Client: The target is an NAD(P)-binding domain-containing protein from Tremellomycetes: MSKTFLVFGGGGKVARHFARLAVMEGHEVVSVVRNDDHSADLKALGAQPAIASLEEITVPSLTSLLTQHSPDSVVFSAGAGGKGPQSRTRAVDYEGAVKVFDAMENANVKRLLYVGASDVRDTTKEAPEWYTEESKSKSDSAWKSMPDYMKAKYDAELELHSRKALEYTVLRPGWLTLEPAGGVELGKTQIGNTSRELVAQVLLACAQEPGTAGLTFDVLDGQGTIQDELNKVVQGKIDAWTG
The starting binder is a nanobody: QVQLQESGGGLVQAGGSLRLSCAASGSIVRLAPMGWYRQAPGKEREFVAGISFLGFTDYADSVKGRFTISRDNAKNTVYLQMNSLKPEDTAVYYCAVNAPIFDRSSGRYVGRKIYWGQGTQVTVSS

A model of the two together, with the target as the first chain:
């Protein structure tokens, strides 16, 4: 069944993989981008570009964008990418996300597929119980090297978990790579690498699986199929959110 | 250029099983939904089963519970496992791919088309 997706961060590599896959499956994709830099490439994928800057857009204008397109689902794949001033990271990854949450509630658009990051958590608490010592070390390193990014992602996720009107799925990839998608591991994983193409495949699979609503889980390169791993997560109601 | 090669048809007695295969070639259809249709003599071609690149399936009511569609993305091949076959399942089975049409002059997708295989005969004797 054809769906309409509105994709924030539509110029990013995950989002372009998603647009290609979704269009090939017969879906409509509106790719929200800051400017025209990606418009020709997005149109070549079969997506419709829409220009809006998350840093600058108001909630009423964003609500109008959602009402205009009436998407079945929103995909949030926006981020500053660790480039530019730290204030931009907060403005896009946190404040931009919250604007999208508000606008979705205003427009009565409930389904959200949110791309977070692995190990986004309250670090005043113990590390997740399933982590190996190697993962605990990687966790410490990530928070040391990218504290603003991790904090912005955490604050956005915390805000999202308070939003009962939204039917969200939070995907938490590891270190993003440019490798082609292979097998997958979903759920409560160790910290590792994740193909950007694989994230896009999992996003589209979750969009077509209502049982993922309300769940937060890790996405890692692995040995399983998306179908088997997604069934495991849905059947087990596996949730990696630790608060 | 899209090419679809079916195999696995044949004669089987009622209650028996067959497995159909369809290998697709062509880069434009690699990620597209694939499926099976069938056409009995004097009848219209009808949908049997479909599967997305990511493995989501759909079935005609007349075959639910008896037929299973699956896909091997590495081989770009779709399969139809047909169990508990009945004489009314007798038909030519066509592999199909539903893909967007790429318009080379505009560099954009401008619609969708179903690409068909040559068909494979399935005959179920009573």
């Amino acid at each position: 069944m054809s769906k309409t997706f509105l994709v924030f961060g539509g110029g990013g590599k995950v989002a372009r993989h998603f647009a290609r896959l979704a269009v090939m499956e017969g879906h409509e994709v509106v790719s929200v981008v800051r400017n025209d830099d990606h418009s020709a490439d997005l149109k070549a994928l079969g997506a419709q570009p829409a220009i809006a800057s998350l840093e600058e857009i108001t909630v009423p204008s964003l609500t109008s964008l959602l009402t205009q397109h009436s998407p079945d689902s929103v995909v949030f794949s926006a981020g500053a990418g660790g480039k530019g001033p730290q204030s931009r990271t907060r403005a896009v990854d946190y404040e931009g996300a919250v604007k999208v949450f508000d606008a979705m509630e205003n427009a009565n658009v409930k389904r959200l597929l949110y791309v977070g990051a692995s190990d986004v958590r309250d670090t005043t608490k113990e590390a997740p119980e399933w982590y190996t010592e190697e993962s605990k070390s990687k966790s410490d390193s990530a928070w040391k090297s990218m504290p603003d990014y991790m904090k912005a992602k955490y604050d956005a996720e915390l805000e999202l978990h308070s939003r009962k009107a939204l039917e969200y799925t939070v995907l938490r990839p590891g270190w993003l790579t440019l490798e082609p998608a292979g097998g997958v591991e979903l759920g409560k994983t160790q910290i590792g690498n994740t193909s950007r193409e694989l994230v896009a495949q999992v996003l589209l699979a979750c969009a077509q699986e209502p049982g993922t609503a309300g769940l937060t889980f890790d996405v890692l390169d692995g040995q399983g199929t998306i179908q088997d791993e997604l069934n495991k997560v849905v059947q087990g109601k596996i949730d990696a959110w630790t608060g | 250029q899209v090419q679809l090669q079916e195999s696995g048809g044949g004669l089987v007695q009622a209650g028996g099983s067959l497995r159909l295969s369809c290998a697709a070639s062509g880069s434009i259809v690699r990620l597209a939904p694939m499926g099976w249709y069938r056409q009995a003599p004097g009848k219209e071609r009808e949908f049997v089963a479909g599967i997305s690149f990511l493995g989501f399936t759909d079935y005609a009511d007349s075959v639910k519970g008896r037929f299973t569609i699956s896909r091997d993305n590495a081989k770009n091949t779709v399969y139809l496992q047909m169990n508990s076959l009945k004489p009314e399942d007798t038909a030519v089975y066509y592999c199909a791919v539903n893909a967007p049409i790429f318009d080379r002059s505009s560099g954009r997708y401008v619609g969708r088309k179903i690409y068909w295989g040559q068909g494979t005969q399935v005959t179920v004797s009573s």
Where do they meet?

Consultant: The modelled site on the target is mostly helical. One patch runs from Arg20 to Gly26, a second from Ala40 to Gly46, and a third takes in Gln201, Leu204, Ala205, Gln208 and Gln227. The nanobody's CDR1 faces the first patch, CDR2 mainly the third, and CDR3 the first and second. Both chains are numbered sequentially. The complexes are model-built and the binding effects are computed from them; nothing here is measured.

Client: The first step has two mutations in CDR2: lysine in place of Leu54 and leucine in place of Phe56. What is at stake?

Consultant: Binder Leu54 sits against target Gln201, Leu204 and Ala205, and its backbone hydrogen-bonds to Gln227. Binder Phe56 covers Ala205 and Gln208. With both changed, predicted affinity falls steeply, so the parent sequence stays. The model no longer places the binder with confidence, so no new contacts can be read. A likely factor is the charge lysine brings to a largely greasy spot, though the two mutations aren't separated.

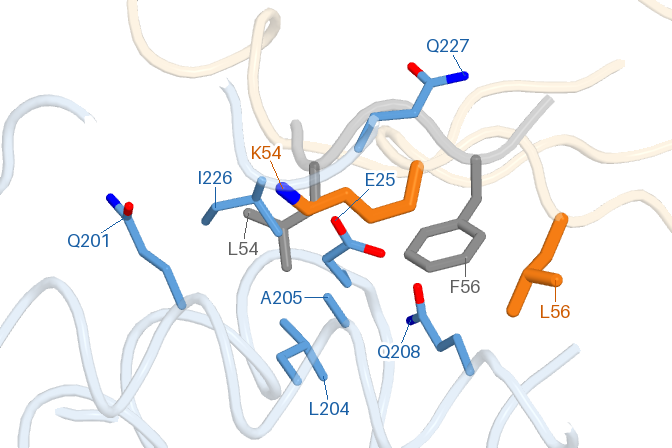
Lysine in place of Leu54 and leucine in place of Phe56, with the old side chains gray, the new ones orange and target residues including Leu204, Ala205 and Gln208 blue. Dashes in these pictures mark polar contacts in a single prediction; the description keeps to bonds found in a majority of the models.

Client: Next, serine in place of Ala32, in CDR1. Does so small a mutation matter?

Consultant: Ala32 only grazes target Met24. Even so, the serine version is a poorer predicted binder, and the parent sequence is kept. Ser32 makes the same light contact, so the contacts don't show the cause; a polar hydroxyl near greasy Met24 may be slightly out of place.

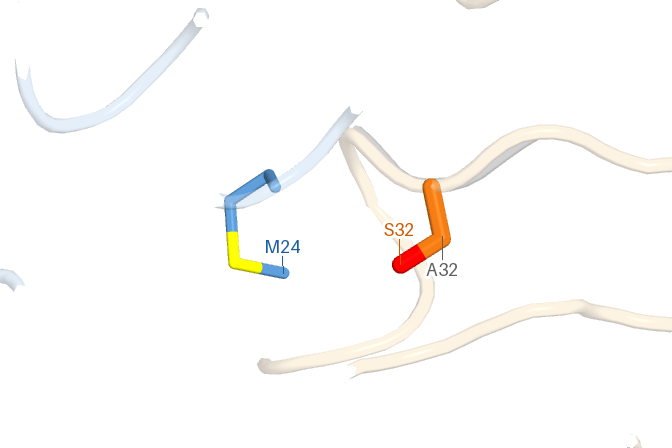
Serine in place of Ala32, beside target Met24.

Client: What about isoleucine in place of Arg112, in CDR3?

Consultant: The side chain of Arg112 hydrogen-bonds to the target's backbone at Val23 and Met24, and also rests on Gly26. This single mutation is predicted to be severely damaging, and the parent sequence is unchanged. The modelled pose becomes unreliable. Isoleucine can't form hydrogen bonds through its side chain, which probably explains much of the loss.

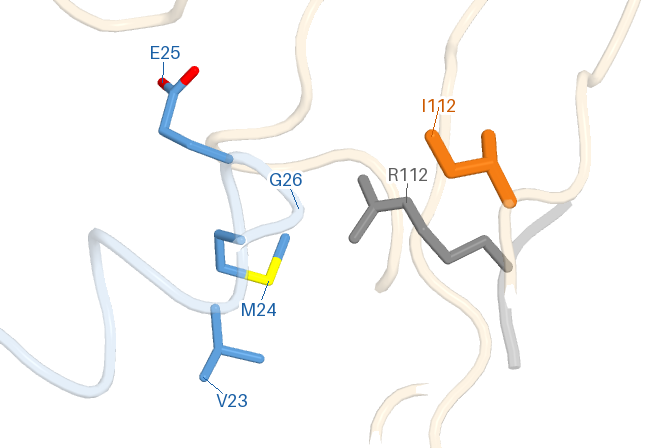
Isoleucine in place of Arg112, near target Val23, Met24 and Gly26.

Client: The following step pairs isoleucine in place of Phe56 with leucine in place of Pro100. What do those two touch?

Consultant: Phe56 lies on target Ala205 and Gln208, while Pro100, in CDR3, rests on Met24. The pair brings a large predicted loss, and the parent sequence carries on. No trustworthy interface is left to inspect. Isoleucine lacks the flat aromatic ring of phenylalanine, which may matter, but the step can't say which mutation does the harm.

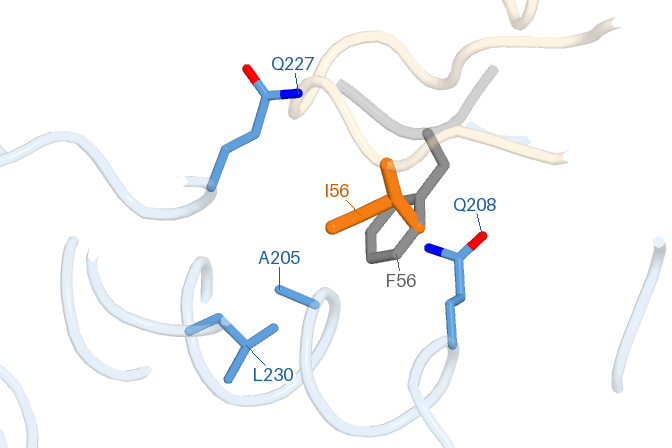
Isoleucine in place of Phe56, near target Ala205, Gln208 and Leu230.

Client: Now threonine in place of Ser52 together with arginine in place of Leu54. Could arginine find a partner there?

Consultant: Ser52 makes only marginal contact with target Glu25; Leu54 has the greasy contacts and backbone hydrogen bond already described. The double mutant is a far poorer predicted binder, so the parent sequence holds. Its placement is too uncertain to show any partner for Arg54. As with lysine, a charge at this position is the likelier problem, with threonine's share unknown.

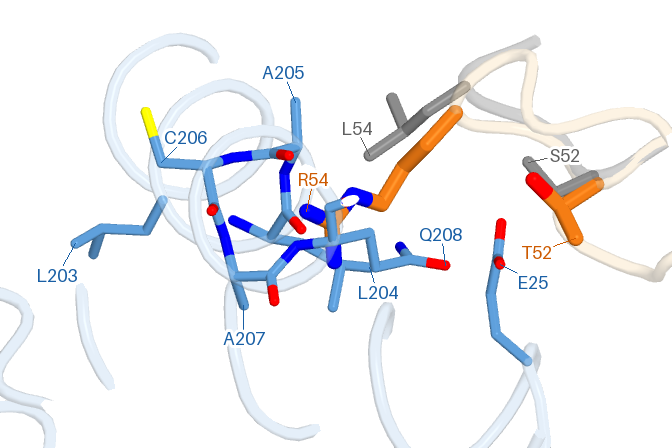
Arginine in place of Leu54 and threonine in place of Ser52, laid onto the earlier design's pose near target Glu25, Leu204 and Ala205.

Client: Suppose position 54 is polar but uncharged: glutamine in place of Leu54, with valine in place of Tyr109.

Consultant: Besides the Leu54 contacts, this step gives up Tyr109, a CDR3 residue lying against target Leu45. Predicted affinity again drops sharply, and the parent sequence remains. The model can't settle on an interface. Glutamine's polar end may suit Leu204 and Ala205 poorly, but losing the tyrosine ring could contribute too.

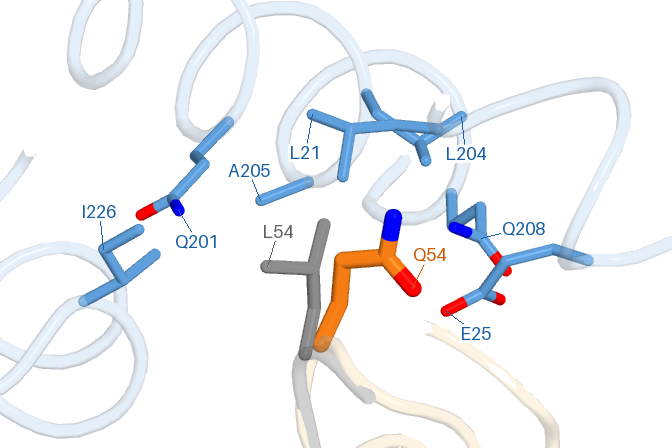
Glutamine in place of Leu54, laid onto the earlier design's pose near target Gln201, Leu204 and Ala205.

Client: Then tyrosine in place of Ser52 and threonine in place of Phe56. One side chain grows and the other shrinks.

Consultant: Ser52 is the residue at the margin, near target Glu25, and Phe56 is the one covering Ala205 and Gln208. Together these mutations are predicted to be highly damaging; the parent sequence is retained. The new contacts can't be trusted. Threonine is too small to replace phenylalanine's coverage, a plausible cause, though Tyr52 may also be at fault.

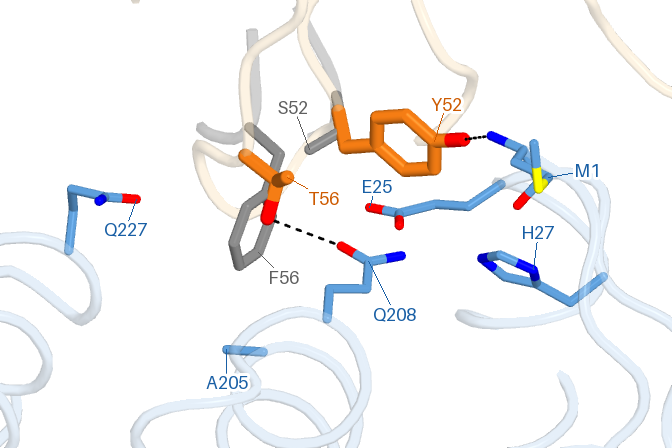
Threonine in place of Phe56 and tyrosine in place of Ser52, near target Glu25, Ala205 and Gln208.

Client: The next step is in CDR3: tyrosine in place of Arg108 and proline in place of Tyr109.

Consultant: Arg108 lies along target Lys43, placing two positive charges close together, and Tyr109 touches Leu45. This pair is a better predicted binder and becomes the new parent sequence. Tyr108 now contacts both Lys43 and Ala44, while Pro109 rests on Gly46. Removing the like-charge clash with Lys43 is a reasonable explanation, but proline's own effect isn't isolated.

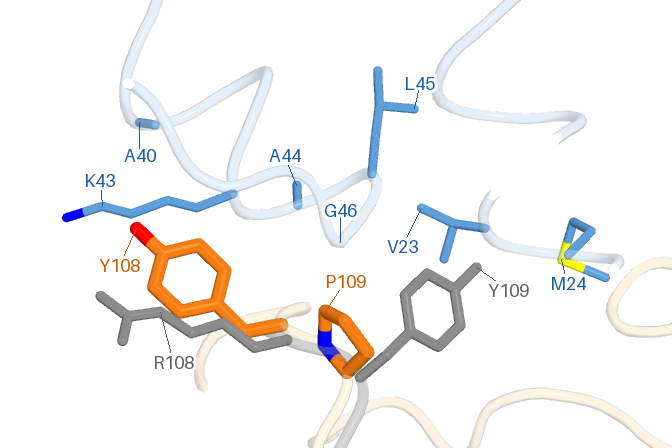
Tyrosine in place of Arg108 and proline in place of Tyr109, near target Lys43, Ala44, Leu45 and Gly46.

Client: From that parent, aspartate in place of Asn98 and tyrosine in place of Phe102. Both are in CDR3, so are they contact residues?

Consultant: Only at the fringe: Asn98 skims target Met24, and Phe102 skims Ala44. Still, the step is predicted to be advantageous, and both mutations carry forward. Asp98 stays where Asn98 was, Tyr102 lightly reaches Met24 as well as Ala44, and the binder's unchanged Ala32 now sits more firmly on Met24. These are small shifts, and they don't clearly account for the gain.

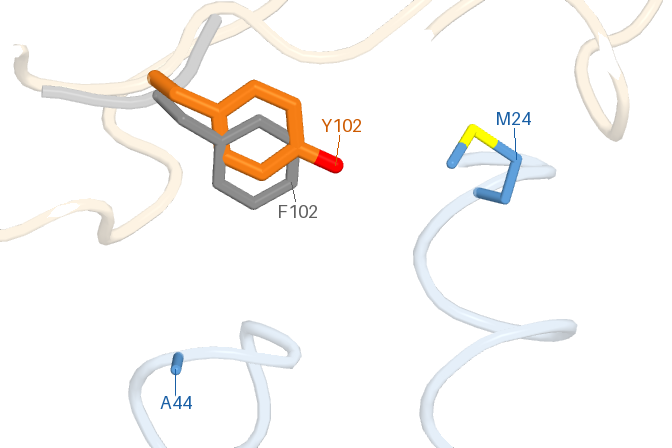
Tyrosine in place of Phe102, near target Met24 and Ala44.

Client: What if serine goes in place of Phe56 and glycine in place of the new Tyr102?

Consultant: That removes the ring over target Ala205 and Gln208, plus the light contacts with Met24 and Ala44. The result is a much poorer predicted binder, and the parent sequence stands. The pose is lost to confident modelling. Both mutations strip away an aromatic side chain, so lost contact area is the likely reason, with the blame undivided.

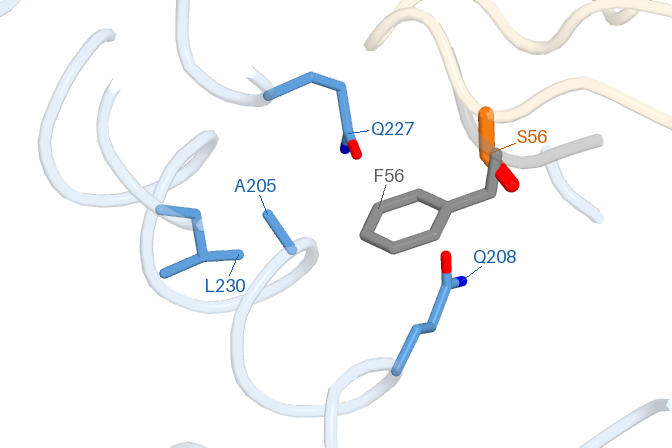
Serine in place of Phe56, near target Ala205, Gln208 and Leu230.

Client: Back to CDR1, with glutamate in place of Leu31. That swaps a greasy residue for a charged one.

Consultant: Leu31 lies on target Arg20, Leu21 and Met24. The mutation gives a predicted gain, and Glu31 joins the parent sequence. It forms a salt bridge with Arg20 and keeps touching Leu21, at the price of losing Met24 and sitting fairly near the like-charged Glu197. The attraction to Arg20 probably outweighs those costs.

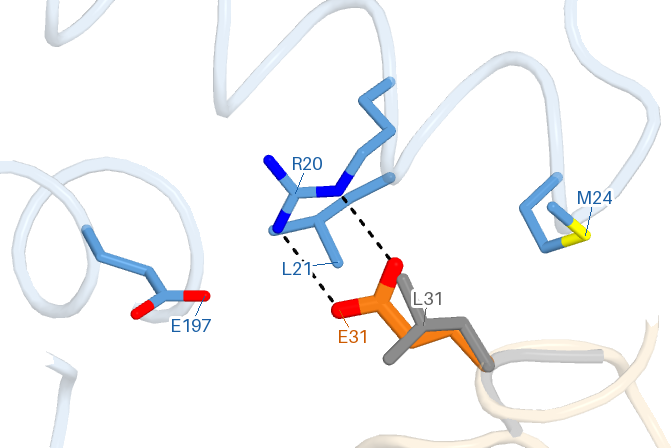
Glutamate in place of Leu31, near target Arg20, Leu21 and Glu197.

Client: Now isoleucine in place of Pro100, on its own this time.

Consultant: Pro100 rests on target Met24. The isoleucine version is a poorer predicted binder, so the parent sequence keeps its proline. Ile100 actually touches Val23 as well as Met24, and Pro109 gains Ala44, but Ala32 loses its hold on Met24 and Arg112 its contact with Gly26. The extra greasy contact perhaps costs more among its neighbours than it earns.

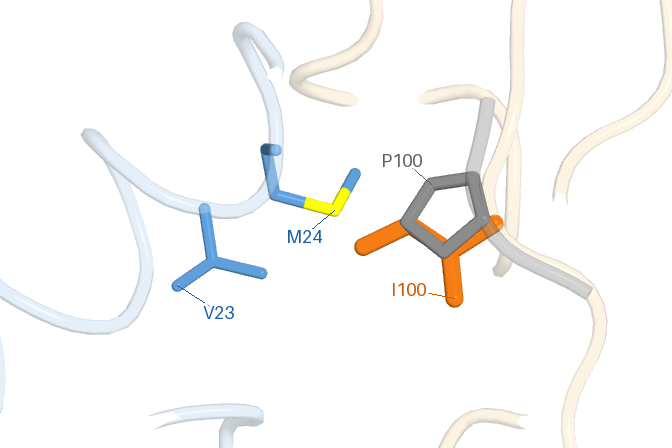
Isoleucine in place of Pro100, near target Val23 and Met24.

Client: Next, arginine in place of Pro33 and alanine in place of Arg112. Could Arg33 pair with Glu25?

Consultant: Pro33 does lie against target Glu25, so the charges would be opposite, while Arg112 holds the backbone of Val23 and Met24. Yet the pair is predicted to be strongly damaging, and the parent sequence is untouched. No dependable pose shows whether Arg33 finds Glu25. Alanine can't replace Arg112's side-chain hydrogen bonds, a likely part of the loss.

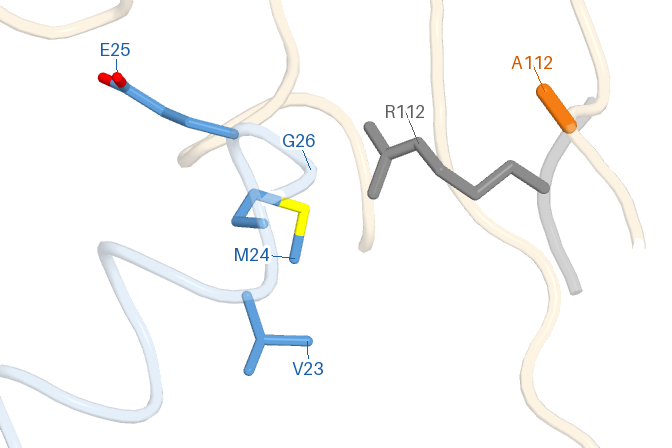
Alanine in place of Arg112, laid onto the earlier design's pose near target Val23, Met24 and Gly26.

Client: Position 54 again, but greasy: phenylalanine in place of Leu54, with methionine in place of Tyr108.

Consultant: Leu54 has its familiar place by target Gln201, Leu204 and Ala205, and Tyr108 covers Lys43 and Ala44. Predicted affinity falls heavily, and the parent sequence stays. Here the contacts are readable: Phe54 touches Leu21, Glu25, Gln201, Leu204 and Ile226, but loses Ala205 and the backbone hydrogen bond to Gln227. Met108 keeps its neighbours. Phenylalanine may be too bulky here, though the contacts alone don't explain so large a drop.

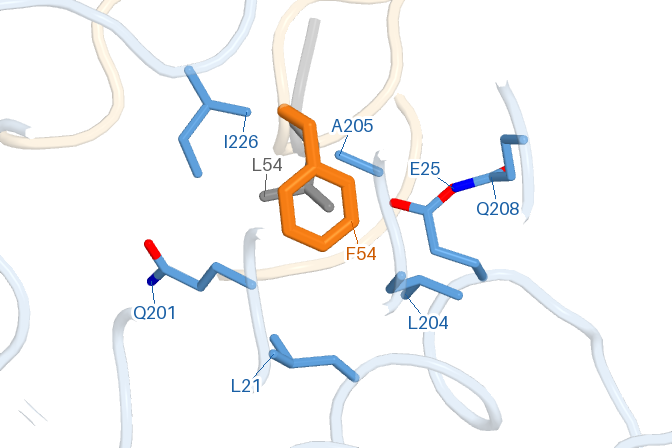
Phenylalanine in place of Leu54, near target Leu21, Leu204, Ala205 and Ile226.

Client: And aspartate in place of Leu54 with alanine in place of Pro100?

Consultant: These replace the leucine by Leu204 and Ala205 and the proline on Met24. The double mutant is a far poorer predicted binder, and the parent sequence is kept. The modelled interface is again unreliable. A negative charge in greasy surroundings is the probable problem, with alanine's part unresolved.

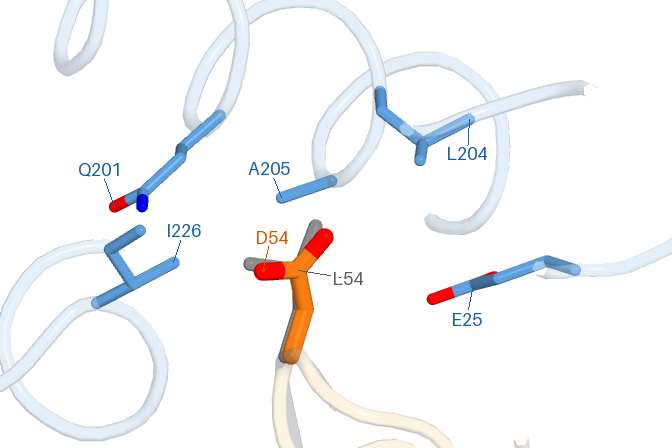
Aspartate in place of Leu54, laid onto the earlier design's pose near target Gln201, Leu204 and Ala205.

Client: Which sequence is the overall best, then?

Consultant: The parent sequence as it stands after glutamate replaces Leu31, which is a far better predicted binder than the starting one: QVQLQESGGGLVQAGGSLRLSCAASGSIVREAPMGWYRQAPGKEREFVAGISFLGFTDYADSVKGRFTISRDNAKNTVYLQMNSLKPEDTAVYYCAVDAPIYDRSSGYPVGRKIYWGQGTQVTVSS

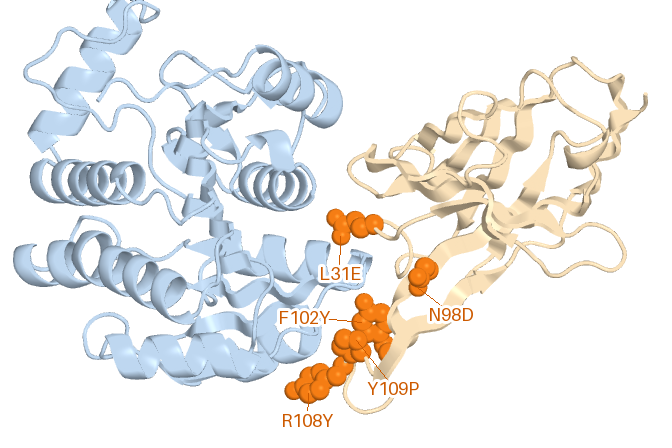
The whole final complex, with the target pale blue, the binder pale orange and the side chains that differ from the start shown as orange spheres.

Client: What does this target want from a binder?

Consultant: The predictions favor leucine at position 54, against target Leu204 and Ala205. Charged, polar and bulkier aromatic replacements all fare far worse, though always alongside another mutation. They also favor a broad aromatic at 56, over Ala205 and Gln208; smaller side chains fail there, again only in pairs. Arg112 has firmer support: isoleucine alone is severely damaging, so a side chain that can hydrogen-bond to the backbone of Val23 and Met24 looks essential.

Around Met24, small or compact residues seem best: alanine at 32 and proline at 100, each backed by a single mutation. Charge should complement the target. Glutamate at 31 suits Arg20, and near Lys43 the uncharged Tyr108, together with Pro109, is preferred to the original arginine and tyrosine. Asp98 and Tyr102 help as a pair, for reasons the contacts leave open. What to avoid, on these predictions, is charge or polarity at 54, a shrunken side chain at 56, and the loss of Arg112.